Researcher: This site mixes acidic side chains with exposed nonpolar ones, so an antibody has to cover the greasy patches without leaving charges and polar groups unpartnered. The target is a bacterial DUF2283 domain-containing protein.

Target sequence: MKIQYDVEVDALYIEFRPLESGTAENKDLSEDVIANYGPDGKLAGLEILNASVVLGEKLHKVIVEVTPVQHTVQTA

Starting Fv: VH: EVQLVESGGGLVKPGGSLRLSCAASGYTVSNYFPHWVRQAPGKGLEWIGYIYAKRGIIHYNEKFKTRFTISVDKAKNSAYLQMNSLRAEDTAVYYCTRSSPFQKYFKYWGQGTLVTVSS VL: DIQMTQSPSSLSASVGDRVTITCRASEDIDDNLAWYQQKPGKVPKLLIYDADKLQTGVPSRFSGTGSGTDYTLTISSLQPEDVATYFCQQYYSPPYTFGQGTKLEIK

Folding the sequences together gives this model.
């Protein structure tokens, strides 16, 4: 997963997967969110506009918290 | 469905002015970058500039900066190219196209509108 | 401004030939390059984006390669319907300049 931020535009891009063939179809999900769907119809990325306002000005840190697998850990 | 339709082309005398329109449908124009590109008869493609209305950002090819102005009307979901002090060399088909903040290539093009500048 | 220089300016080839068109940027554009096809009397059509990625609906005989300043569009087996002018364009930084075009004809 790749995250890019354009300071001039104040936009943040979250790439869930690269597109190797065929451009994304852009869909306006809301005033500040563009979804990028690949040719297979699956979500490939998000463009978040006005990112400093939408995300609260803290664009220099990303935290990934993985929820533990409680049900499978008890038996395996 | 994404569509771009240019209008406002025509015949104008040197020194005159003309405003081109690009009516967008299938998307919200202020979330994207309207671009203007022109092509003189039998010649190549020439990038004019873009506007990003959400942030008030405009970039022009310096060749046009003093004579051309790009704008957006959010209520009409349209972009405009105001051309002043027109010269014979400005005779071209004018296209609108668009990009997003992170998909900067031109997937969608209008049909073009012809501007002819002659005496 | 980043200048884009295409070579050759025009080209004649036979059906079935391998055709290559090159595009040189005056500085590194980090694969921010597209190729467009413009058939006579038509609007430009996107063929290749991000240097080497094929747009949906474009025949697989088209491919793009290159990096840095040097990029190539290849048609592996020329077809009659490929008669067009081909343009490269950089979108690394404004102004988003085009190459001067390469006119492709069938012998």
């Amino acid at each position: 997963m790749k995250i890019q931020y354009d300071v001039e535009v104040d936009a943040l891009y979250i790439e869930f997967r690269p597109l190797e063939s065929g451009t994304a179809e852009n869909k306006d999900l809301s005033e500040d969110v563009i979804a990028n769907y690949g040719p297979d119809g699956k979500l490939a990325g998000l463009e978040i506009l006005n990112a400093s306002v939408v995300l609260g000005e803290k664009l220099h840190k990303v935290i990934v918290e993985v929820t533990p697998v409680q049900h499978t850990v008890q038996t395996a | 469905e994404v569509q771009l339709v240019e209008s406002g082309g025509g015949l104008v005398k040197p020194g005159g002015s003309l405003r081109l329109s690009c009516a967008a449908s299938g998307y919200t124009v202020s979330n994207y970058f309207p671009h203007w590109v022109r092509q003189a008869p039998g010649k190549g493609l020439e990038w004019i500039g873009y506007i990003y209305a959400k942030r008030g950002i405009i970039h022009y090819n310096e060749k046009f900066k003093t004579r051309f102005t790009i704008s957006v009307d959010k209520a009409k979901n349209s972009a405009y190219l105001q051309m002043n002090s027109l010269r014979a060399e400005d005779t071209a088909v004018y296209y609108c196209t668009r990009s997003s903040p992170f998909q900067k290539y031109f997937k969608y093009w209008g049909q073009g509108t012809l501007v002819t500048v002659s005496s | 401004d980043i200048q884009m220089t295409q070579s050759p300016s025009s080209l004649s080839a036979s059906v079935g030939d391998r055709v290559t068109i090159t595009c040189r940027a005056s500085e590194d554009i980090d694969d921010n390059l597209a190729w467009y096809q413009q058939k006579p009397g038509k609007v430009p059509k996107l063929l290749i984006y991000d240097a080497d990625k094929l747009q949906t609906g474009v025949p697989s005989r088209f491919s793009g390669t290159g990096s840095g300043t040097d990029y190539t569009l290849t048609i592996s087996s020329l077809q009659p319907e490929d008669v067009a002018t081909y343009f490269c364009q950089q979108y690394y930084s404004p102004p988003y300049t085009f190459g001067q075009g390469t006119k492709l004809e069938i012998k």

How should I read the results?

Modeller: Every structure and outcome here is a prediction from a model, with no experimental test behind it. HC and LC are the heavy and light chains, each numbered sequentially rather than by an antibody scheme. Each mutant is made from, and compared with, the best design so far, called the reference.

Researcher: HC Arg55, in CDR-H2, lies against target Val9 and Asp10 and forms a salt bridge with the aspartate. What does R55W do?

Modeller: It gives a much poorer predicted binder, and we drop it. The complex has no reliable predicted arrangement, so there are no new contacts to read. A bulky, neutral indole probably suits this acidic spot less well than a flexible cation.

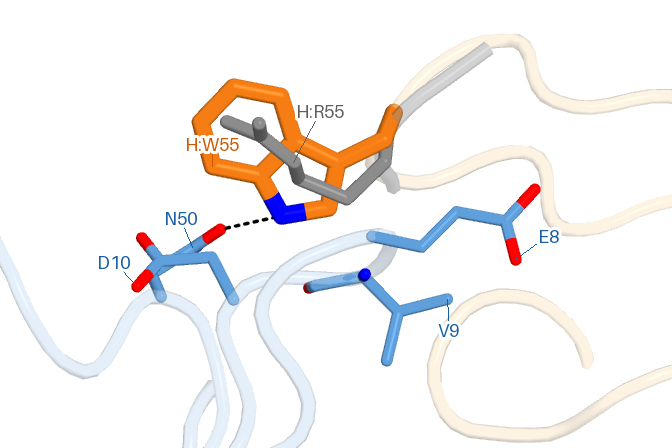
HC R55W beside target Glu8, Val9, Asp10 and Asn50, with the old side chain in gray, the new one in orange and target residues in blue. Here and below, any dashes link polar atoms that lie close in one sampled model; the text follows the consensus of the predictions, so the two can differ.

Researcher: What about HC N31V in CDR-H1? Asn31 hydrogen-bonds to the backbone of target Glu31 and touches target Leu49.

Modeller: This mutant is a better predicted binder and becomes the reference. HC Val31 gives up the hydrogen bond but nestles against target Asp28, Glu31, Ile34 and Leu49, while HC Tyr32 gains a bond to the backbone of target Asp28. Covering the isoleucine and leucine seems worth more than the lost polar contact.

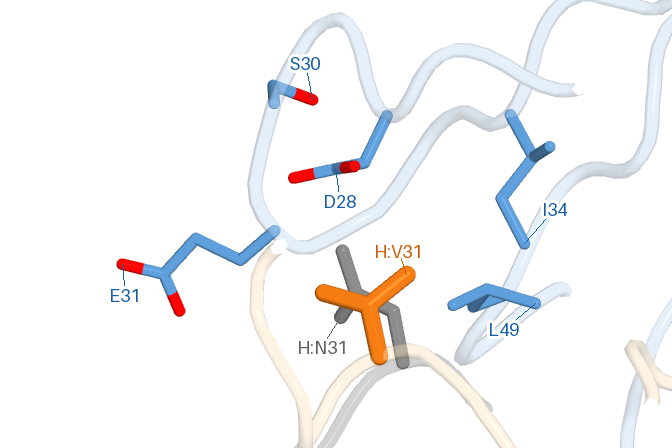
HC N31V with target Asp28, Ser30, Glu31, Ile34 and Leu49.

Researcher: In the same loop, HC Phe33 rests on target Val9. How does F33L fare?

Modeller: The predicted binder is much poorer, with no dependable docking, so phenylalanine stays. That modest contact hardly explains so large an effect. The ring may also support the neighbouring binder loops.

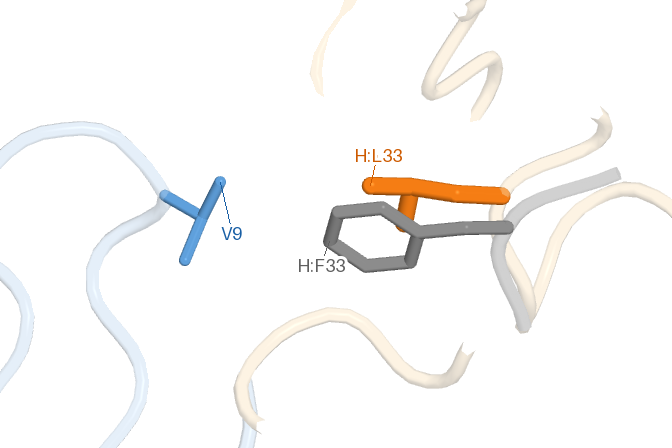
HC F33L with target Val9.

Researcher: HC Ile57, in CDR-H2, contacts target Glu8 and Val9. And I57K?

Modeller: That is a poorer predicted binder, and the reference stands. HC Lys57 still touches the glutamate, but forms no salt bridge and loses the valine. Nonpolar cover for target Val9 appears more useful here than an added positive charge.

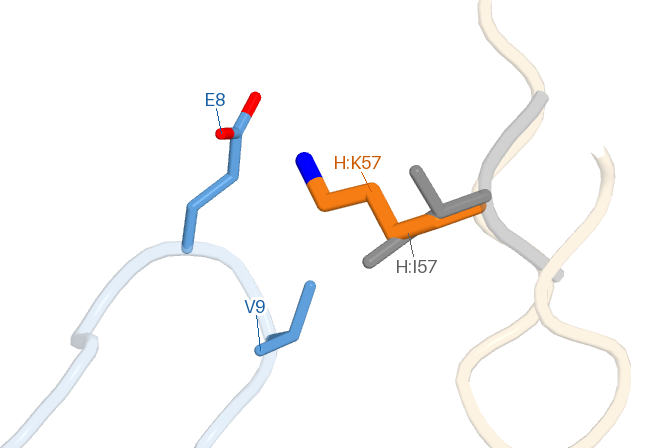
HC I57K with target Glu8 and Val9.

Researcher: In CDR-H3, HC Gln103 only grazes target Tyr13, Ala24, Asn26, Asn36 and Glu47 in the reference. What happens with Q103Y?

Modeller: We get a better predicted binder and carry the mutation forward. HC Tyr103 makes real contact with all those residues and hydrogen-bonds to target Tyr13. HC Tyr105 also gains a bond to target Thr23. The ring likely fills space that glutamine left loose, with a hydroxyl suited to the polar surroundings.

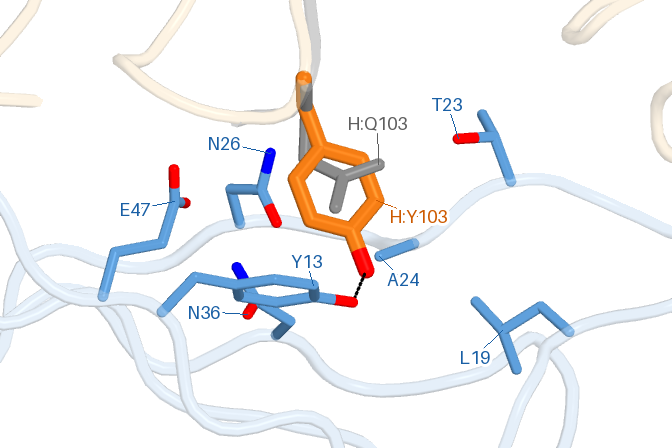
HC Q103Y with target Tyr13, Leu19, Thr23, Ala24, Asn26, Asn36 and Glu47.

Researcher: HC Ser100, also in CDR-H3, hydrogen-bonds to target Glu47. What of S100N?

Modeller: It makes a much poorer predicted binder, with no trustworthy placement on the target, and is not kept. Asparagine can donate hydrogen bonds too, but its longer amide may not fit where the hydroxyl meets the carboxylate.

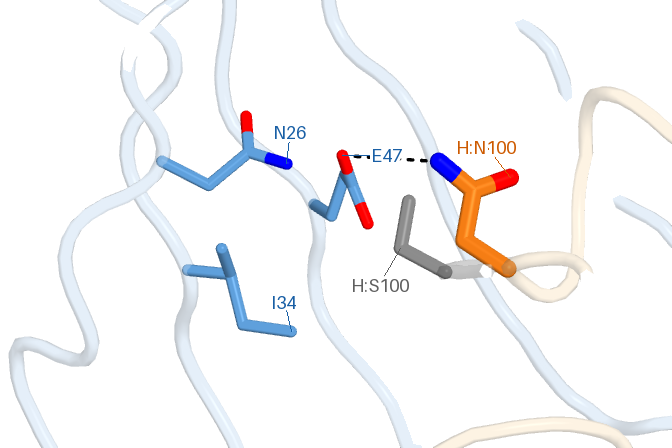
HC S100N with target Asn26, Ile34 and Glu47.

Researcher: Take HC S100K/LC T56N, then. The serine has that bond to target Glu47, and LC Thr56, in CDR-L2, just brushes target Gly22, Thr23 and Pro39.

Modeller: Again the predicted binder is much poorer and the docking unresolved, so neither mutation stays. I cannot separate their effects, but crowding at HC position 100 would fit both this result and the asparagine one, despite lysine's complementary charge.

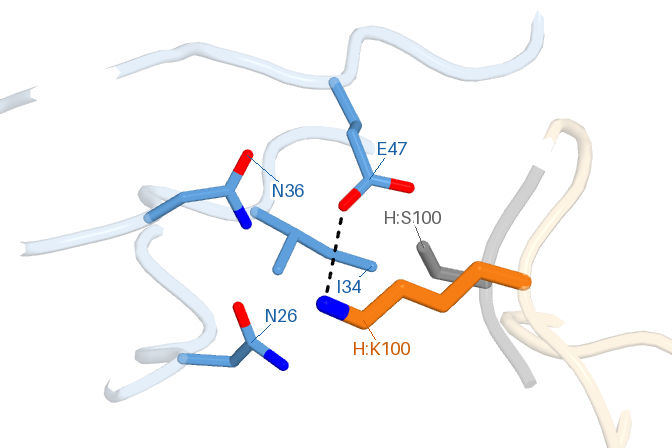
HC S100K with target Asn26, Ile34, Asn36 and Glu47.

Researcher: How about HC Y103L/LC Y49N? HC Tyr103 has the broad contact you described. LC Tyr49, a framework residue, lies over target Gly22 and Thr23 and hydrogen-bonds to their backbone.

Modeller: The pair yields a poorer predicted binder, so both tyrosines remain. HC Leu103 holds on to target Asn36 alone, and LC Asn49 makes no lasting contact. Each smaller side chain uncovers target surface, and either could account for the decline.

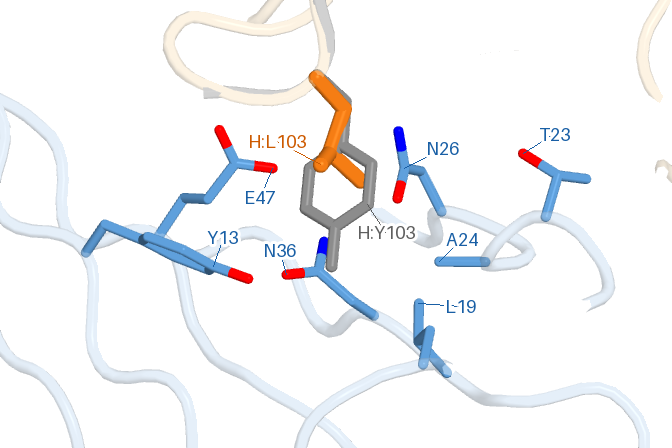
HC Y103L with target Tyr13, Leu19, Thr23, Ala24, Asn26, Asn36 and Glu47.

Researcher: What about HC Y50N/F102L? Tyr50, in CDR-H2, scarcely reaches target Glu8. Phe102, in CDR-H3, sits against target Gln4, Asp6, Ala11, Leu12, Tyr13 and Glu47, and its backbone bonds to that glutamate.

Modeller: This is a poorer predicted binder, and we leave it behind. HC Asn50 has no stable contact. HC Leu102 keeps the backbone bond but touches only target Tyr13 and Glu47, and HC Pro101 trades target Ala11 and Leu49 for Val9 and Tyr13. Leucine may be too small to span these strands, though Y50N could contribute too.

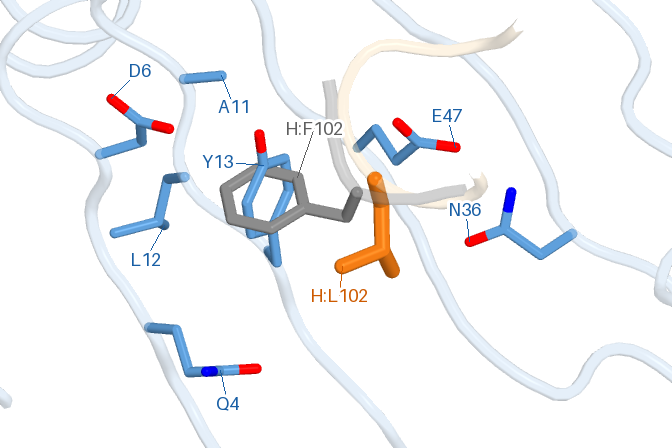
HC F102L with target Gln4, Asp6, Ala11, Leu12, Tyr13, Asn36 and Glu47.

Researcher: Back in CDR-H2, HC Tyr52 touches target Val9, and HC Ile57 touches target Glu8 and Val9. What is the result of Y52V/I57S?

Modeller: A much poorer predicted binder, which is discarded. HC Val52 still reaches target Val9, but HC Ser57 merely skims Glu8. Further off, HC Thr28 and Val31 lose target Asp28. Shrinking both side chains may let the antibody shift, though neither mutation can be blamed individually.

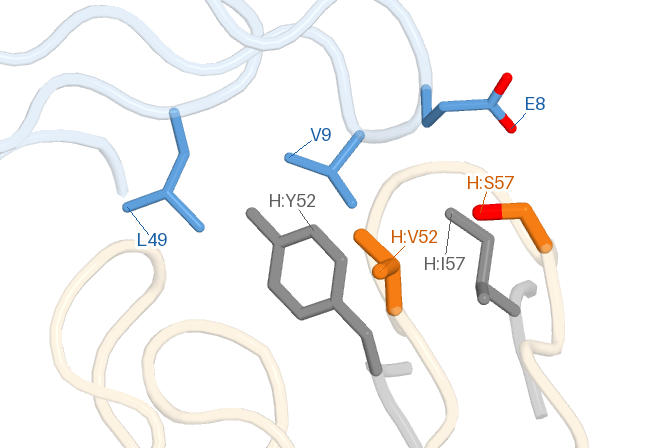
HC Y52V/I57S with target Glu8, Val9 and Leu49.

Researcher: And HC F102H/LC K53L? HC Phe102 spans the strands as before, while LC Lys53, in CDR-L2, touches target Leu19.

Modeller: Together they give a poorer predicted binder, leaving the reference unchanged. LC Leu53 contacts target Glu20 instead. HC His102 keeps only target Tyr13 and Glu47, backbone bond included, just as leucine did. That suggests the position wants a ring both large and nonpolar, although neither replacement appears on its own.

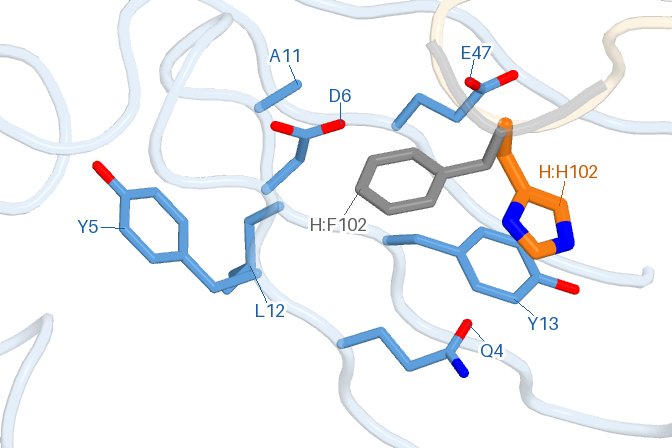
HC F102H with target Gln4, Tyr5, Asp6, Ala11, Leu12, Tyr13 and Glu47.

Researcher: Its neighbour HC Pro101 leans on target Ala11 and Leu49. What does P101V do?

Modeller: Valine makes it a poorer predicted binder, so proline stays. HC Val101 contacts target Val9 and Ala11 and gains a backbone hydrogen bond to Glu47, but loses Leu49. That contact, or proline's restraint on the loop, may matter more than the new bond.

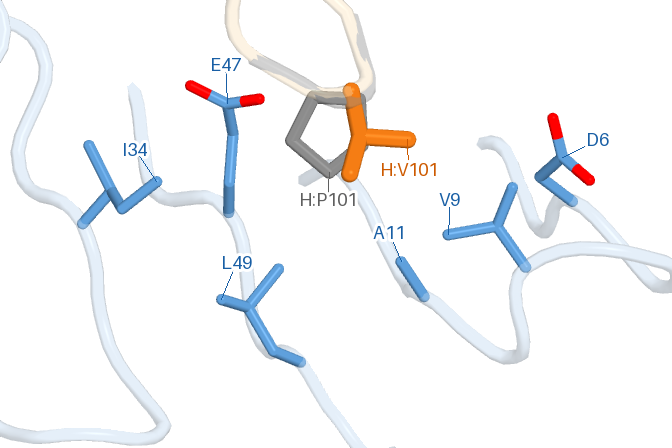
HC P101V with target Asp6, Val9, Ala11, Ile34, Glu47 and Leu49.

Researcher: Consider HC S100T/LC Y49F. The serine bonds to target Glu47, and the tyrosine covers target Gly22 and Thr23 while bonding to their backbone.

Modeller: This mutant is a better predicted binder, and both mutations enter the reference. HC Thr100 keeps the bond to target Glu47 and adds contact with Asn26 and Ile34. LC Phe49 covers the same residues as before without the hydrogen bonds. Unlike asparagine or lysine, threonine preserves the short hydroxyl and adds only a methyl. That is a plausible source of the gain, but the credit belongs to the pair.

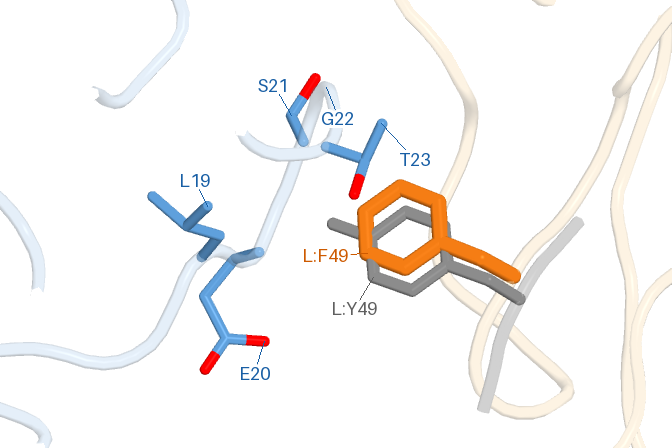
LC Y49F with target Leu19, Glu20, Ser21, Gly22 and Thr23.

Researcher: HC Tyr105, in CDR-H3, both rests against and hydrogen-bonds to target Thr23. How does Y105R compare?

Modeller: It is a poorer predicted binder and is set aside. HC Arg105 retains a hydrogen bond to the threonine but not the close packing, so the ring's surface probably contributes something the bond cannot replace.

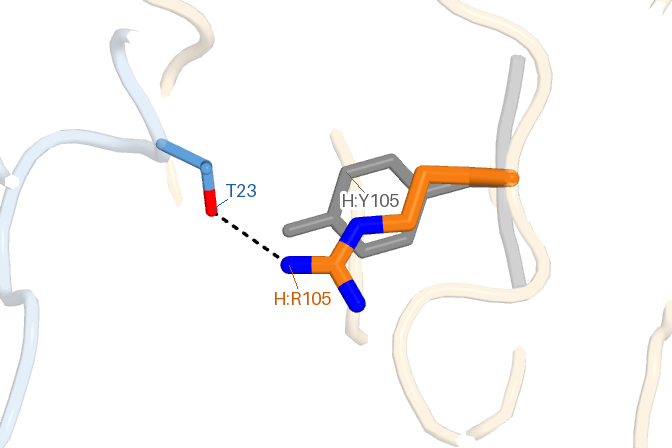
HC Y105R with target Thr23.

Researcher: LC Gln55, in CDR-L2, hydrogen-bonds to the backbone of that same target threonine. What about Q55V?

Modeller: The predicted binder is poorer, and glutamine is retained. LC Val55 touches target Thr23 but cannot make that bond, and HC Tyr105 loses its own bond to the threonine. This stretch of target loop seems to need polar partners as well as cover.

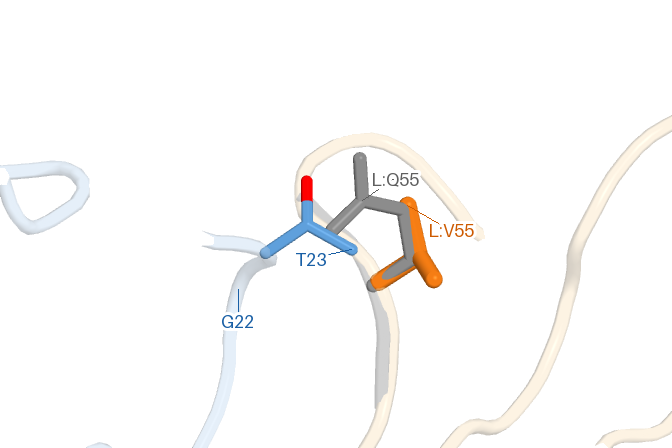
LC Q55V with target Gly22 and Thr23.

Researcher: What happens with HC Y32H/P101F? Tyr32, in CDR-H1, bonds to the backbone of target Asn26 and Asp28 and to the aspartate's side chain, and lies against Asp28 and Ile34. Pro101 contacts target Ala11 and Leu49.

Modeller: That gives a much poorer predicted binder, and neither mutation is kept. HC His32 retains the side-chain bond and target Ile34 but loses the backbone bonds. HC Phe101 reaches target Asp6, Val9, Ala11, Leu12 and Tyr13 and gains a backbone bond to Glu47, yet loses Leu49, as valine did. HC Val31 and Thr100 both lose target Ile34. Either mutation might be unsettling the fit around that isoleucine.

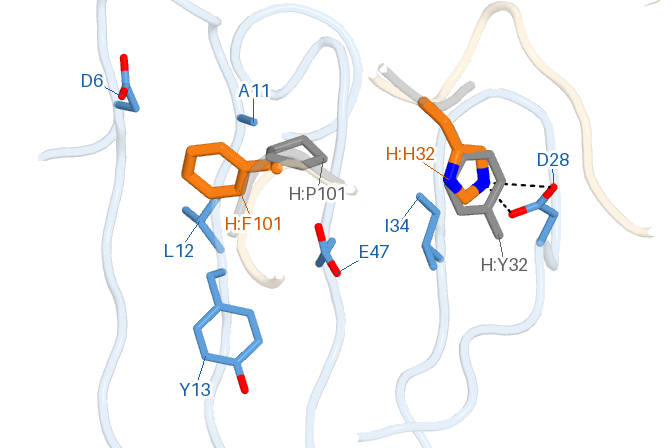
HC Y32H/P101F with target Asp6, Ala11, Leu12, Tyr13, Asp28, Ile34 and Glu47.

Researcher: Which design comes out best overall?

Modeller: The one carrying HC N31V/S100T/Q103Y and LC Y49F. It is a much better predicted binder than the start, and its interface is modelled with confidence.

Final Fv: VH: EVQLVESGGGLVKPGGSLRLSCAASGYTVSVYFPHWVRQAPGKGLEWIGYIYAKRGIIHYNEKFKTRFTISVDKAKNSAYLQMNSLRAEDTAVYYCTRSTPFYKYFKYWGQGTLVTVSS VL: DIQMTQSPSSLSASVGDRVTITCRASEDIDDNLAWYQQKPGKVPKLLIFDADKLQTGVPSRFSGTGSGTDYTLTISSLQPEDVATYFCQQYYSPPYTFGQGTKLEIK

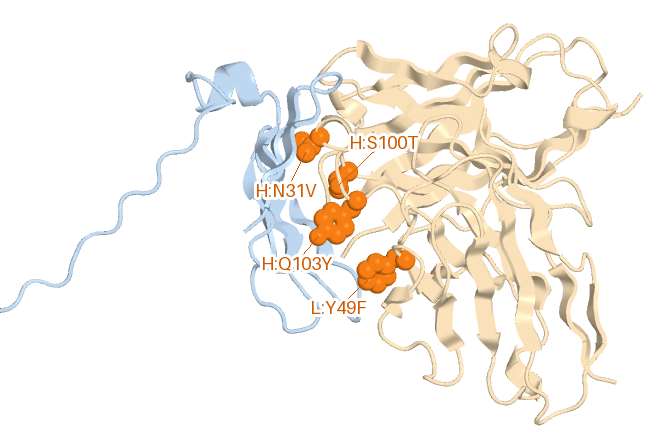
The whole final complex, with the target in pale blue, the binder in pale orange and side chains that differ from the start as orange spheres.

Researcher: So what does this target want from a binder?

Modeller: The predictions favor a closely fitted CDR-H3: a small hydroxyl residue at HC 100 for target Glu47, proline at 101, phenylalanine at 102 across the strands, and tyrosine at 103 beside target Tyr13. HC Val31 and Tyr32 cover target Ile34, with the tyrosine also bonding to Asp28. Around target Val9, they favor keeping HC Phe33, Tyr52, Ile57 and Arg55, although the arginine's salt bridge is absent from the final model. The target's Gly22 and Thr23 suit rings at LC 49 and HC 105, plus a polar partner at LC 55.

They disfavor longer side chains at HC 100, replacing the proline, shrinking the interface rings, and adding positive charge at the cost of close packing, however acidic the target looks.